The target is the Abi-alpha protein from Streptococcus.

Target sequence: MITKLLKTPEDEYHDFKPKWHSDNSELVRDILNFVNTIHHEDCYIIFGVSDNGDIIGLEEDSNRKNTETLSDLLHKLYLSTNTQISVKVESISIENKEIDILTIFNTDLVPVYLTRDYKPKGAKGLSSGLIYSRTGAINTPRNESTSFEIINSLFKKHNKLDTSIQEQYKKY

Starting nanobody, numbered sequentially along the chain: QVQLQESGGGLVQAGGSLRLSCAASGSTLSGGFMTWYRQAPGKQREWVATMISESIIFYASSVEGRFTLSRDNAKNTVYLQMNSLKPEDTAVYYCNLIRGGAEYWGQGTQVTVSS

A model of the two together, with the target as the first chain:
Amino acid sequence: MITKLLKTPEDEYHDFKPKWHSDNSELVRDILNFVNTIHHEDCYIIFGVSDNGDIIGLEEDSNRKNTETLSDLLHKLYLSTNTQISVKVESISIENKEIDILTIFNTDLVPVYLTRDYKPKGAKGLSSGLIYSRTGAINTPRNESTSFEIINSLFKKHNKLDTSIQEQYKKY
Amino acid sequence: QVQLQESGGGLVQAGGSLRLSCAASGSTLSGGFMTWYRQAPGKQREWVATMISESIIFYASSVEGRFTLSRDNAKNTVYLQMNSLKPEDTAVYYCNLIRGGAEYWGQGTQVTVSS
């Protein structure tokens, strides 16, 4: 019996996917969409869950990655900032089905984008210079950058010109 | 050394409410995933609810709409609010933390729901 889950709808902070990407360029594009945030919270991709919130599990998924493998992939990218994209992958068991939770840690060093094309073997590839950012529940399409308004907001975040969410900055 | 301390269990009439607490020491909750399990006598341990973040919470179908998971980061504590309790909810409830690649368990708290 598949257990129905009470979930928060997909938004700019998280996404559900029934399985891991078979195309590493699509995985990288999703991560770039989630790292480039105008907010200051971590983001999540939750694997093994359908769009309707049903737990599918990952026992048949040959594309699963762990923190080490994914971090190694990301460290090989040529990126616009000196900050490495920080991630972790943690598995949990729900109703005897395993799901993977990919955490994409927030950074102020945005926008993060490729400075060289990324085309791993067998992948569609990603062009350098495109700025991806997830708005609401919608990722930026593969062949374009997000809007000028969002790009401007990312630079404001980088330069600490956005609304501060931390009062401690005023005390330091 | 991480320790989880559960509280709030007890005896309650059917239809009643309880709030379980799981307080952590030696680690912060905000960087981890908190899960409640329960185990009734003679049965396998059953998953109840998992908090990934304050906005990403999963519930078992048997408790959906009756139980609510929440977190107070200042007190480093997770709460399980249990409403409309049924005799079937009678179990030992365990909290679990996964953080930094490690898994931690509380000792459990007894919940008994009488008809």

All structures and binding changes described here were predicted by computer, and none was measured experimentally.

The first mutant, G31S+E54D, was predicted to leave binding essentially unchanged, and the starting design remained the template. Binder residue 31, in CDR1, hydrogen-bonded to the target's Lys88 through its backbone, which serine did as well as glycine. Residue 54, in CDR2, made no lasting contact as either acid.

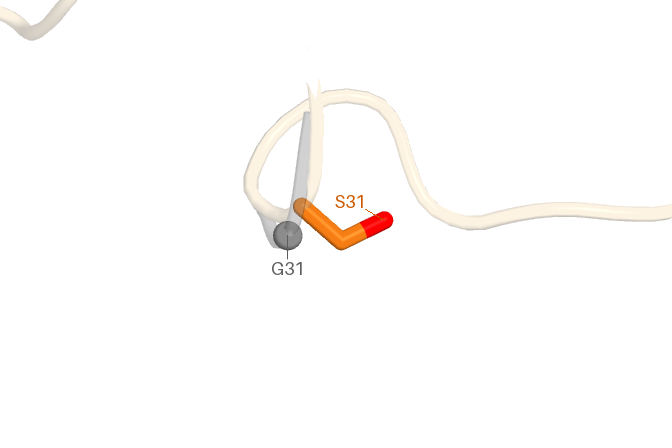
G31S, with no target residue near enough to draw; close-ups show old side chains gray, new ones orange and target residues blue. In every panel, a dashed line is a polar contact in that particular model; the text goes by what most predictions agree on, which may be fewer bonds.

I52K+F58Y was predicted to weaken binding severely. In the template's CDR2, Ile52 lay against the target's Ile101, and Phe58 against its Leu5, Phe16 and Ile94. The mutant could not be placed reliably. A charge or a hydroxyl might be costly among such greasy partners, but the two replacements were not separated.

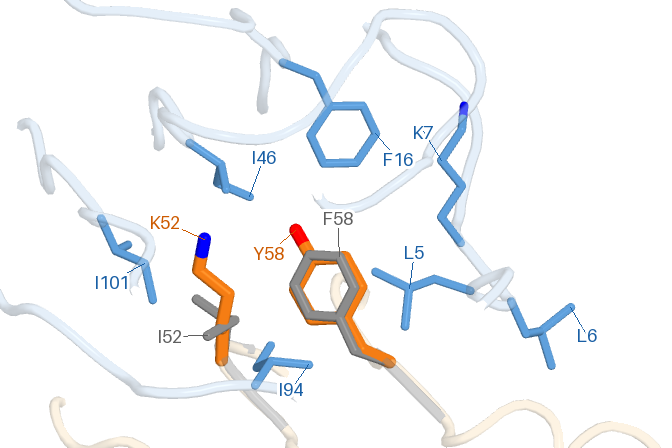
I52K+F58Y overlaid on the template's pose, near target Leu5, Phe16, Ile94 and Ile101.

A large loss of binding was also predicted for F33G+G101I, which had no dependable binding mode. The binder's Phe33 had covered target Glu90 and Ile101, while Gly101 in CDR3 only grazed Glu90. Stripping away the ring, stiffening CDR3, or both could have been responsible.

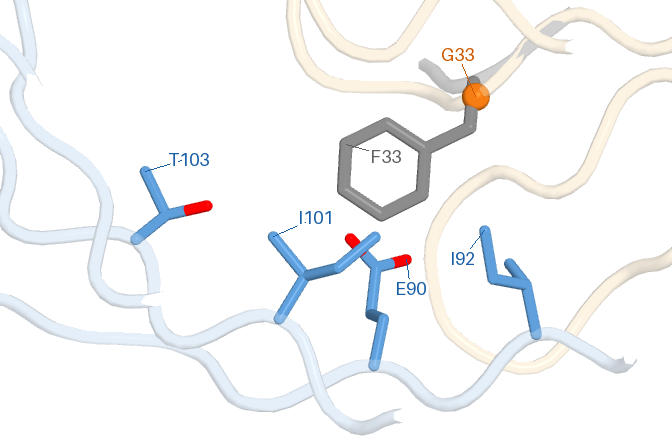
F33G overlaid on the template's pose, near target Glu90, Ile92, Ile101 and Thr103.

S55N+I56S was predicted to weaken binding sharply, leaving the complex poorly defined. The binder's Ser55 had made a backbone hydrogen bond to target Thr8, and Ile56 had nestled against target His14, Tyr44 and Ile46. Serine would offer that patch little nonpolar surface, although the asparagine may have contributed too.

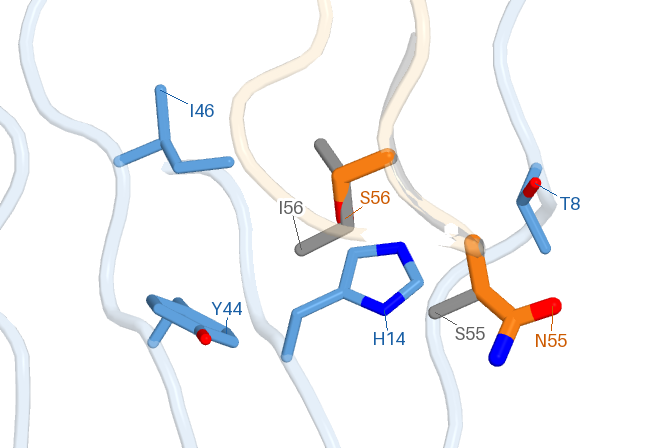
S55N+I56S overlaid on the template's pose, near target Thr8, His14, Tyr44 and Ile46.

With G100P, predicted binding fell steeply and no convincing pose emerged. The binder's Gly100 had only brushed target Glu90, so lost contacts explained little. Proline restricts the backbone and lacks an amide hydrogen, either of which might have been incompatible with this part of CDR3.

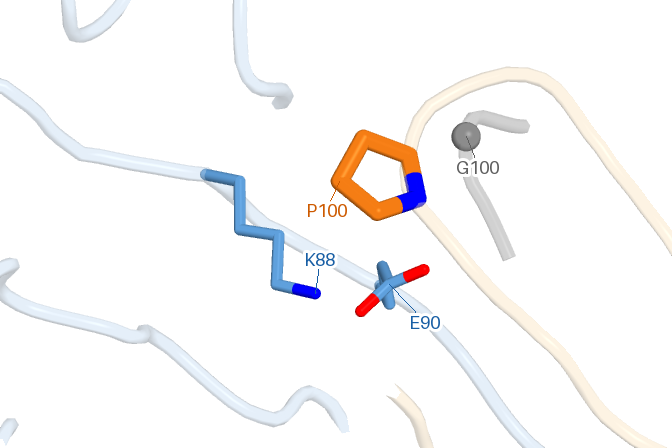
G100P, with target Lys88 and Glu90.

Next door, G101M was predicted to weaken binding greatly, again without a reliable pose. Since the binder's Gly101 hardly reached target Glu90, I suspect the loop needed glycine's small size or backbone freedom. That would also fit the earlier mutant with isoleucine here.

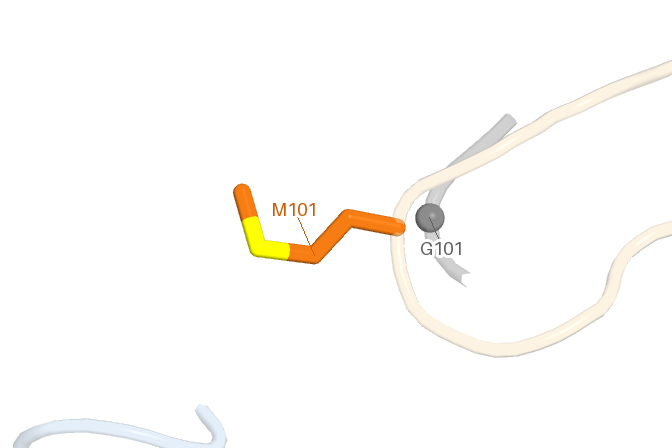
G101M, with no target residue near enough to draw.

G31R+F33I was predicted to strengthen binding and became the template. The binder's Arg31 kept the backbone bond to target Lys88, and its long, positive side chain added a salt bridge to target Asp42 and packing against Phe105. Ile33 covered target Glu90 and Ile101 as phenylalanine had, while the binder's Ile56 lost its contact with target Ile46 in this model. The arginine's new interactions were an attractive explanation, but neither replacement was tested alone.

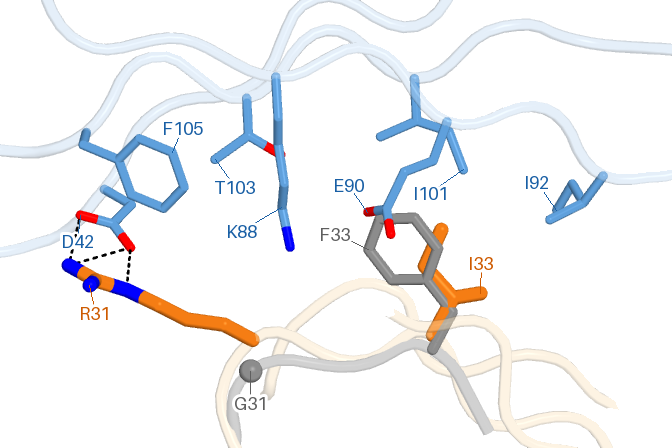
G31R+F33I, with target Asp42, Lys88, Glu90, Ile101 and Phe105 among the residues drawn.

Y59W was predicted to strengthen binding further and was carried forward. In the template, Tyr59 of CDR2 only skimmed target Lys4, Leu5 and Leu6, whereas tryptophan rested firmly on Leu6. The broader ring probably buried more of that leucine.

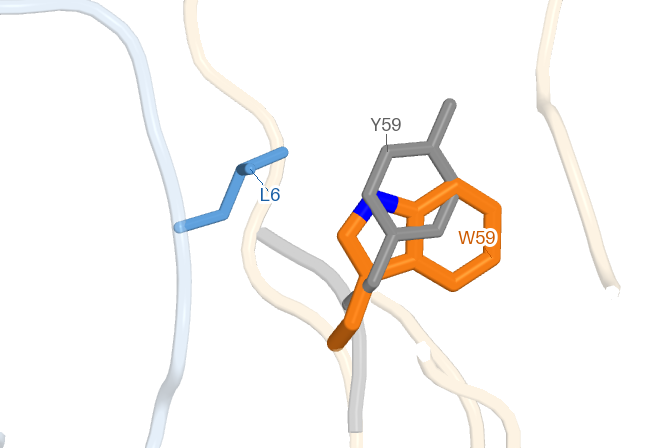
Y59W, with target Leu6.

For I56Q, the prediction was much weaker binding, with no trustworthy placement. The binder's Ile56 had sat against target His14, Tyr44 and Ile46 in this template. As with serine earlier, a polar side chain seemed a poor match for these rings and the aliphatic surface beside them, and this time the replacement stood alone.

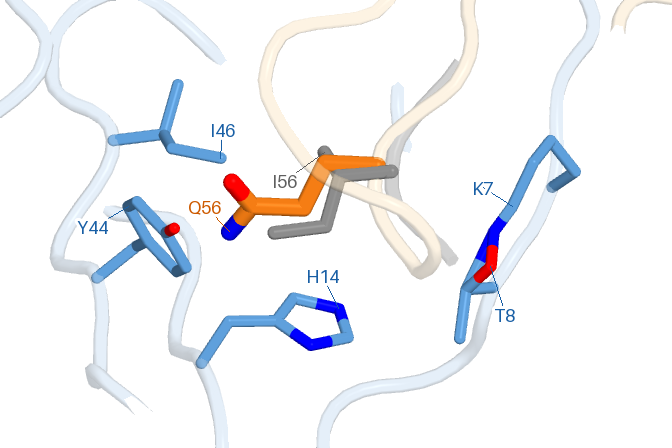
I56Q overlaid on the template's pose, near target His14, Tyr44 and Ile46.

T50L was predicted to weaken binding substantially. Thr50, at the start of CDR2, had only lightly touched target Ile92, and leucine packed against it more fully. The contacts therefore did not account for the loss, though the larger side chain may have crowded its neighbors.

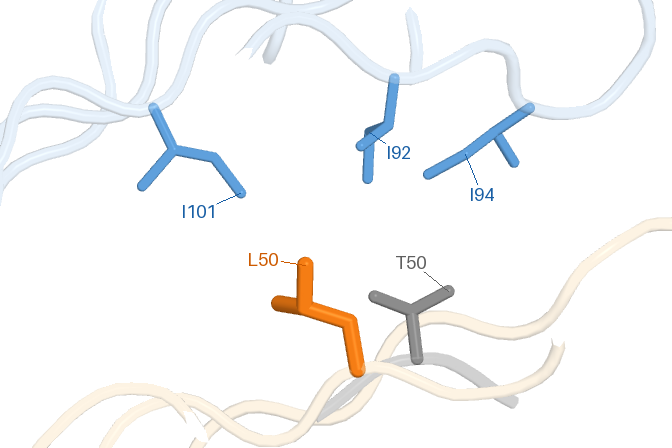
T50L, with target Ile92, Ile94 and Ile101.

F58M was predicted to strengthen binding greatly, and this mutant took over as the template. The binder's Phe58 had by then been contacting target Phe16 and Ile94; methionine kept both and also reached Leu5. Beside it, the binder's Ile57 gained a backbone hydrogen bond to target Thr8. A flexible hydrophobic chain perhaps fitted this patch better than a rigid ring, letting CDR2 settle against the target's N-terminal loop.

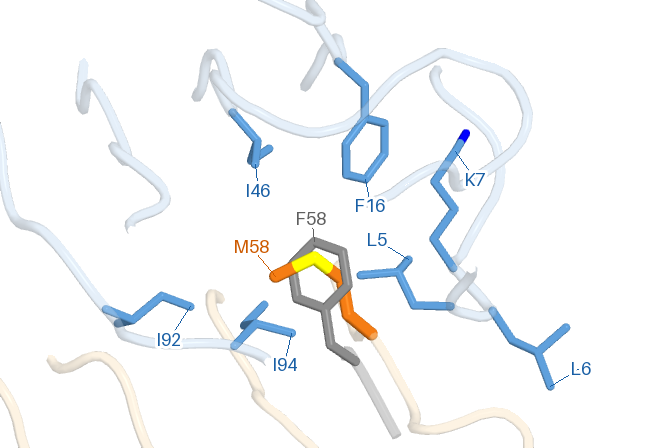
F58M, with target Leu5, Phe16 and Ile94 among the residues drawn.

G100N made no appreciable difference to predicted binding, so the template was retained. Where Gly100 had scarcely met target Glu90, both Asn100 and the binder's Gly101 now formed backbone hydrogen bonds to it. These may merely have replaced bonds to water. Unlike proline, asparagine keeps its amide hydrogen and can adopt some glycine-like conformations, which could explain why it was tolerated.

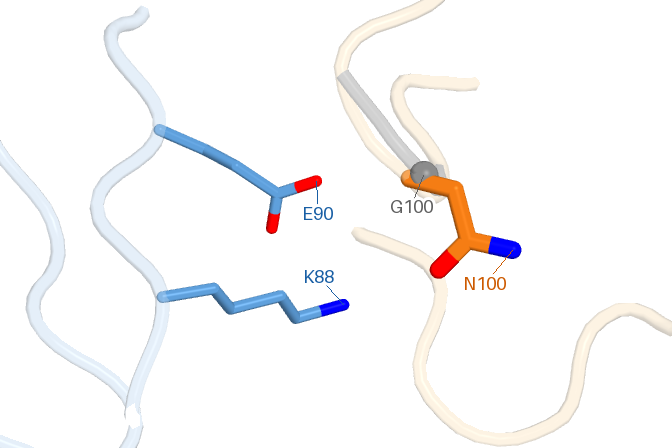
G100N, with target Lys88 and Glu90.

The pair I52M+S55E was predicted to weaken binding drastically, and its position on the target was uncertain. The binder's Ile52 had been tucked against target Tyr44, Ile46 and Ile101, with Ser55 bonded through its backbone to target Thr8. Losing the branched shape at 52 or placing a larger residue at 55 could each have disturbed CDR2. Both positions had been changed only in pairs, so the cause stayed open.

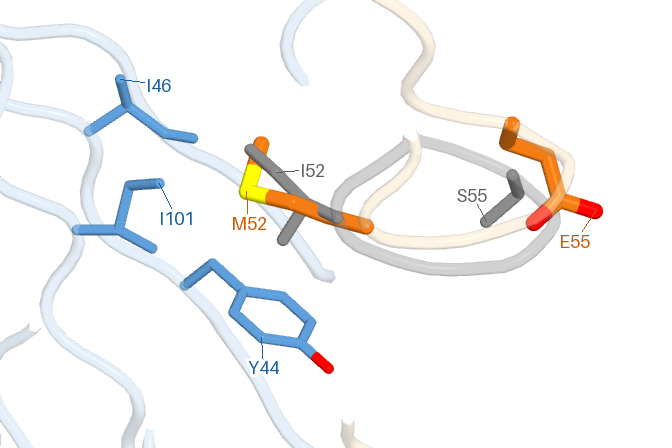
I52M+S55E, with target Tyr44, Ile46 and Ile101.

I56V was predicted to bind about as well as the template and was not adopted. The binder's Ile56 now touched target Tyr13, His14 and Tyr44, and the shorter valine gave up only Tyr13. Set against serine and glutamine, this suggested that a branched, nonpolar side chain mattered more than its exact length.

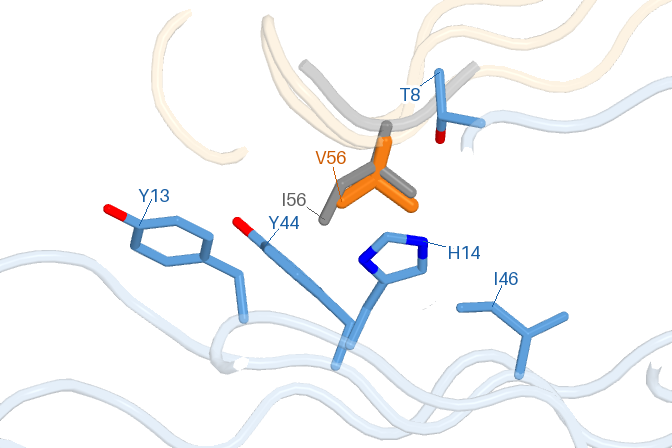
I56V, with target Tyr13, His14 and Tyr44 among the residues drawn.

A large drop in predicted binding followed I33Y. Tyrosine preserved isoleucine's packing on target Glu90 and Ile101 and added a hydrogen bond to target Thr103, while the binder's Gly101 gained a backbone bond to Glu90. These contacts did not explain the result. Because phenylalanine had been accommodated in the starting design, the hydroxyl, or a ring's fit alongside the adopted replacements, may have been the difficulty.

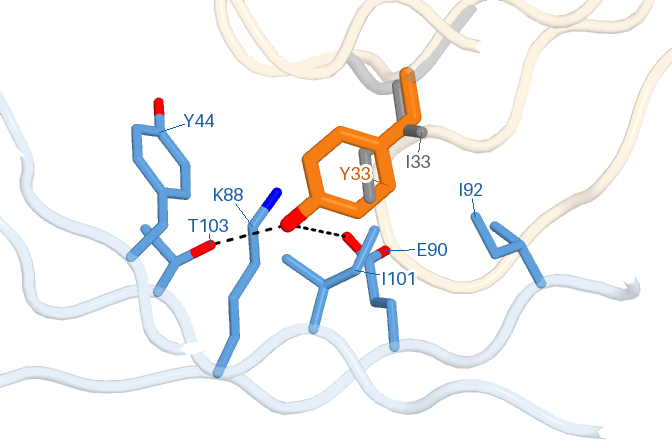
I33Y, with target Glu90, Ile101 and Thr103 among the residues drawn.

The best design overall carried G31R+F33I+F58M+Y59W. It had a confidently modelled interface and was predicted to bind far more strongly than the starting nanobody.

Final sequence: QVQLQESGGGLVQAGGSLRLSCAASGSTLSRGIMTWYRQAPGKQREWVATMISESIIMWASSVEGRFTLSRDNAKNTVYLQMNSLKPEDTAVYYCNLIRGGAEYWGQGTQVTVSS

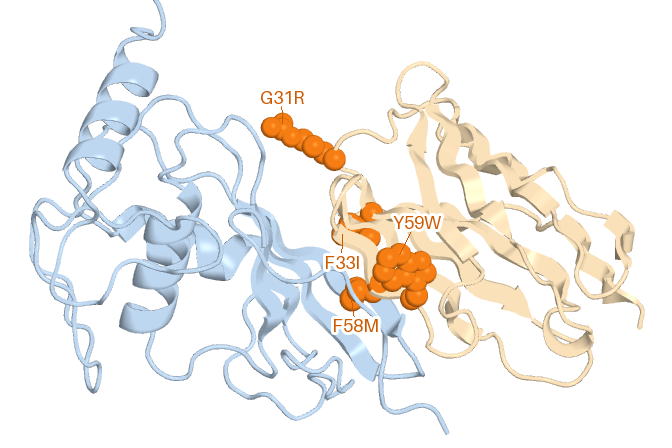
The final complex, with the target pale blue, the binder pale orange and side chains that differ from the start as orange spheres.

Taken together, the predictions favored a well-fitted hydrophobic CDR2 across the target's strands and N-terminal loop. That meant flexible methionine at binder position 58 for target Leu5, Phe16 and Ile94, tryptophan at 59 for target Leu6, and isoleucine or valine at 56 for target His14 and Tyr44. The binder's Ile52 covered target Tyr44, Ile46 and Ile101, and backbone bonds from binder residues 55, 57 and 59 held target Thr8 and Leu6. In CDR1, the favored combination was arginine at 31, reaching target Asp42 and Phe105, with isoleucine at 33 over target Glu90 and Ile101. Framework residues Tyr37, Trp47 and Glu64 also met the target but were never varied.

The predictions argued against polar side chains at binder position 56, leucine in place of the small Thr50, tyrosine at 33, proline at 100 and bulky replacements for Gly101. Less conclusively, they favored leaving the binder's Ile52 and Ser55 alone. An added hydrogen bond or closer packing did not by itself ensure stronger predicted binding.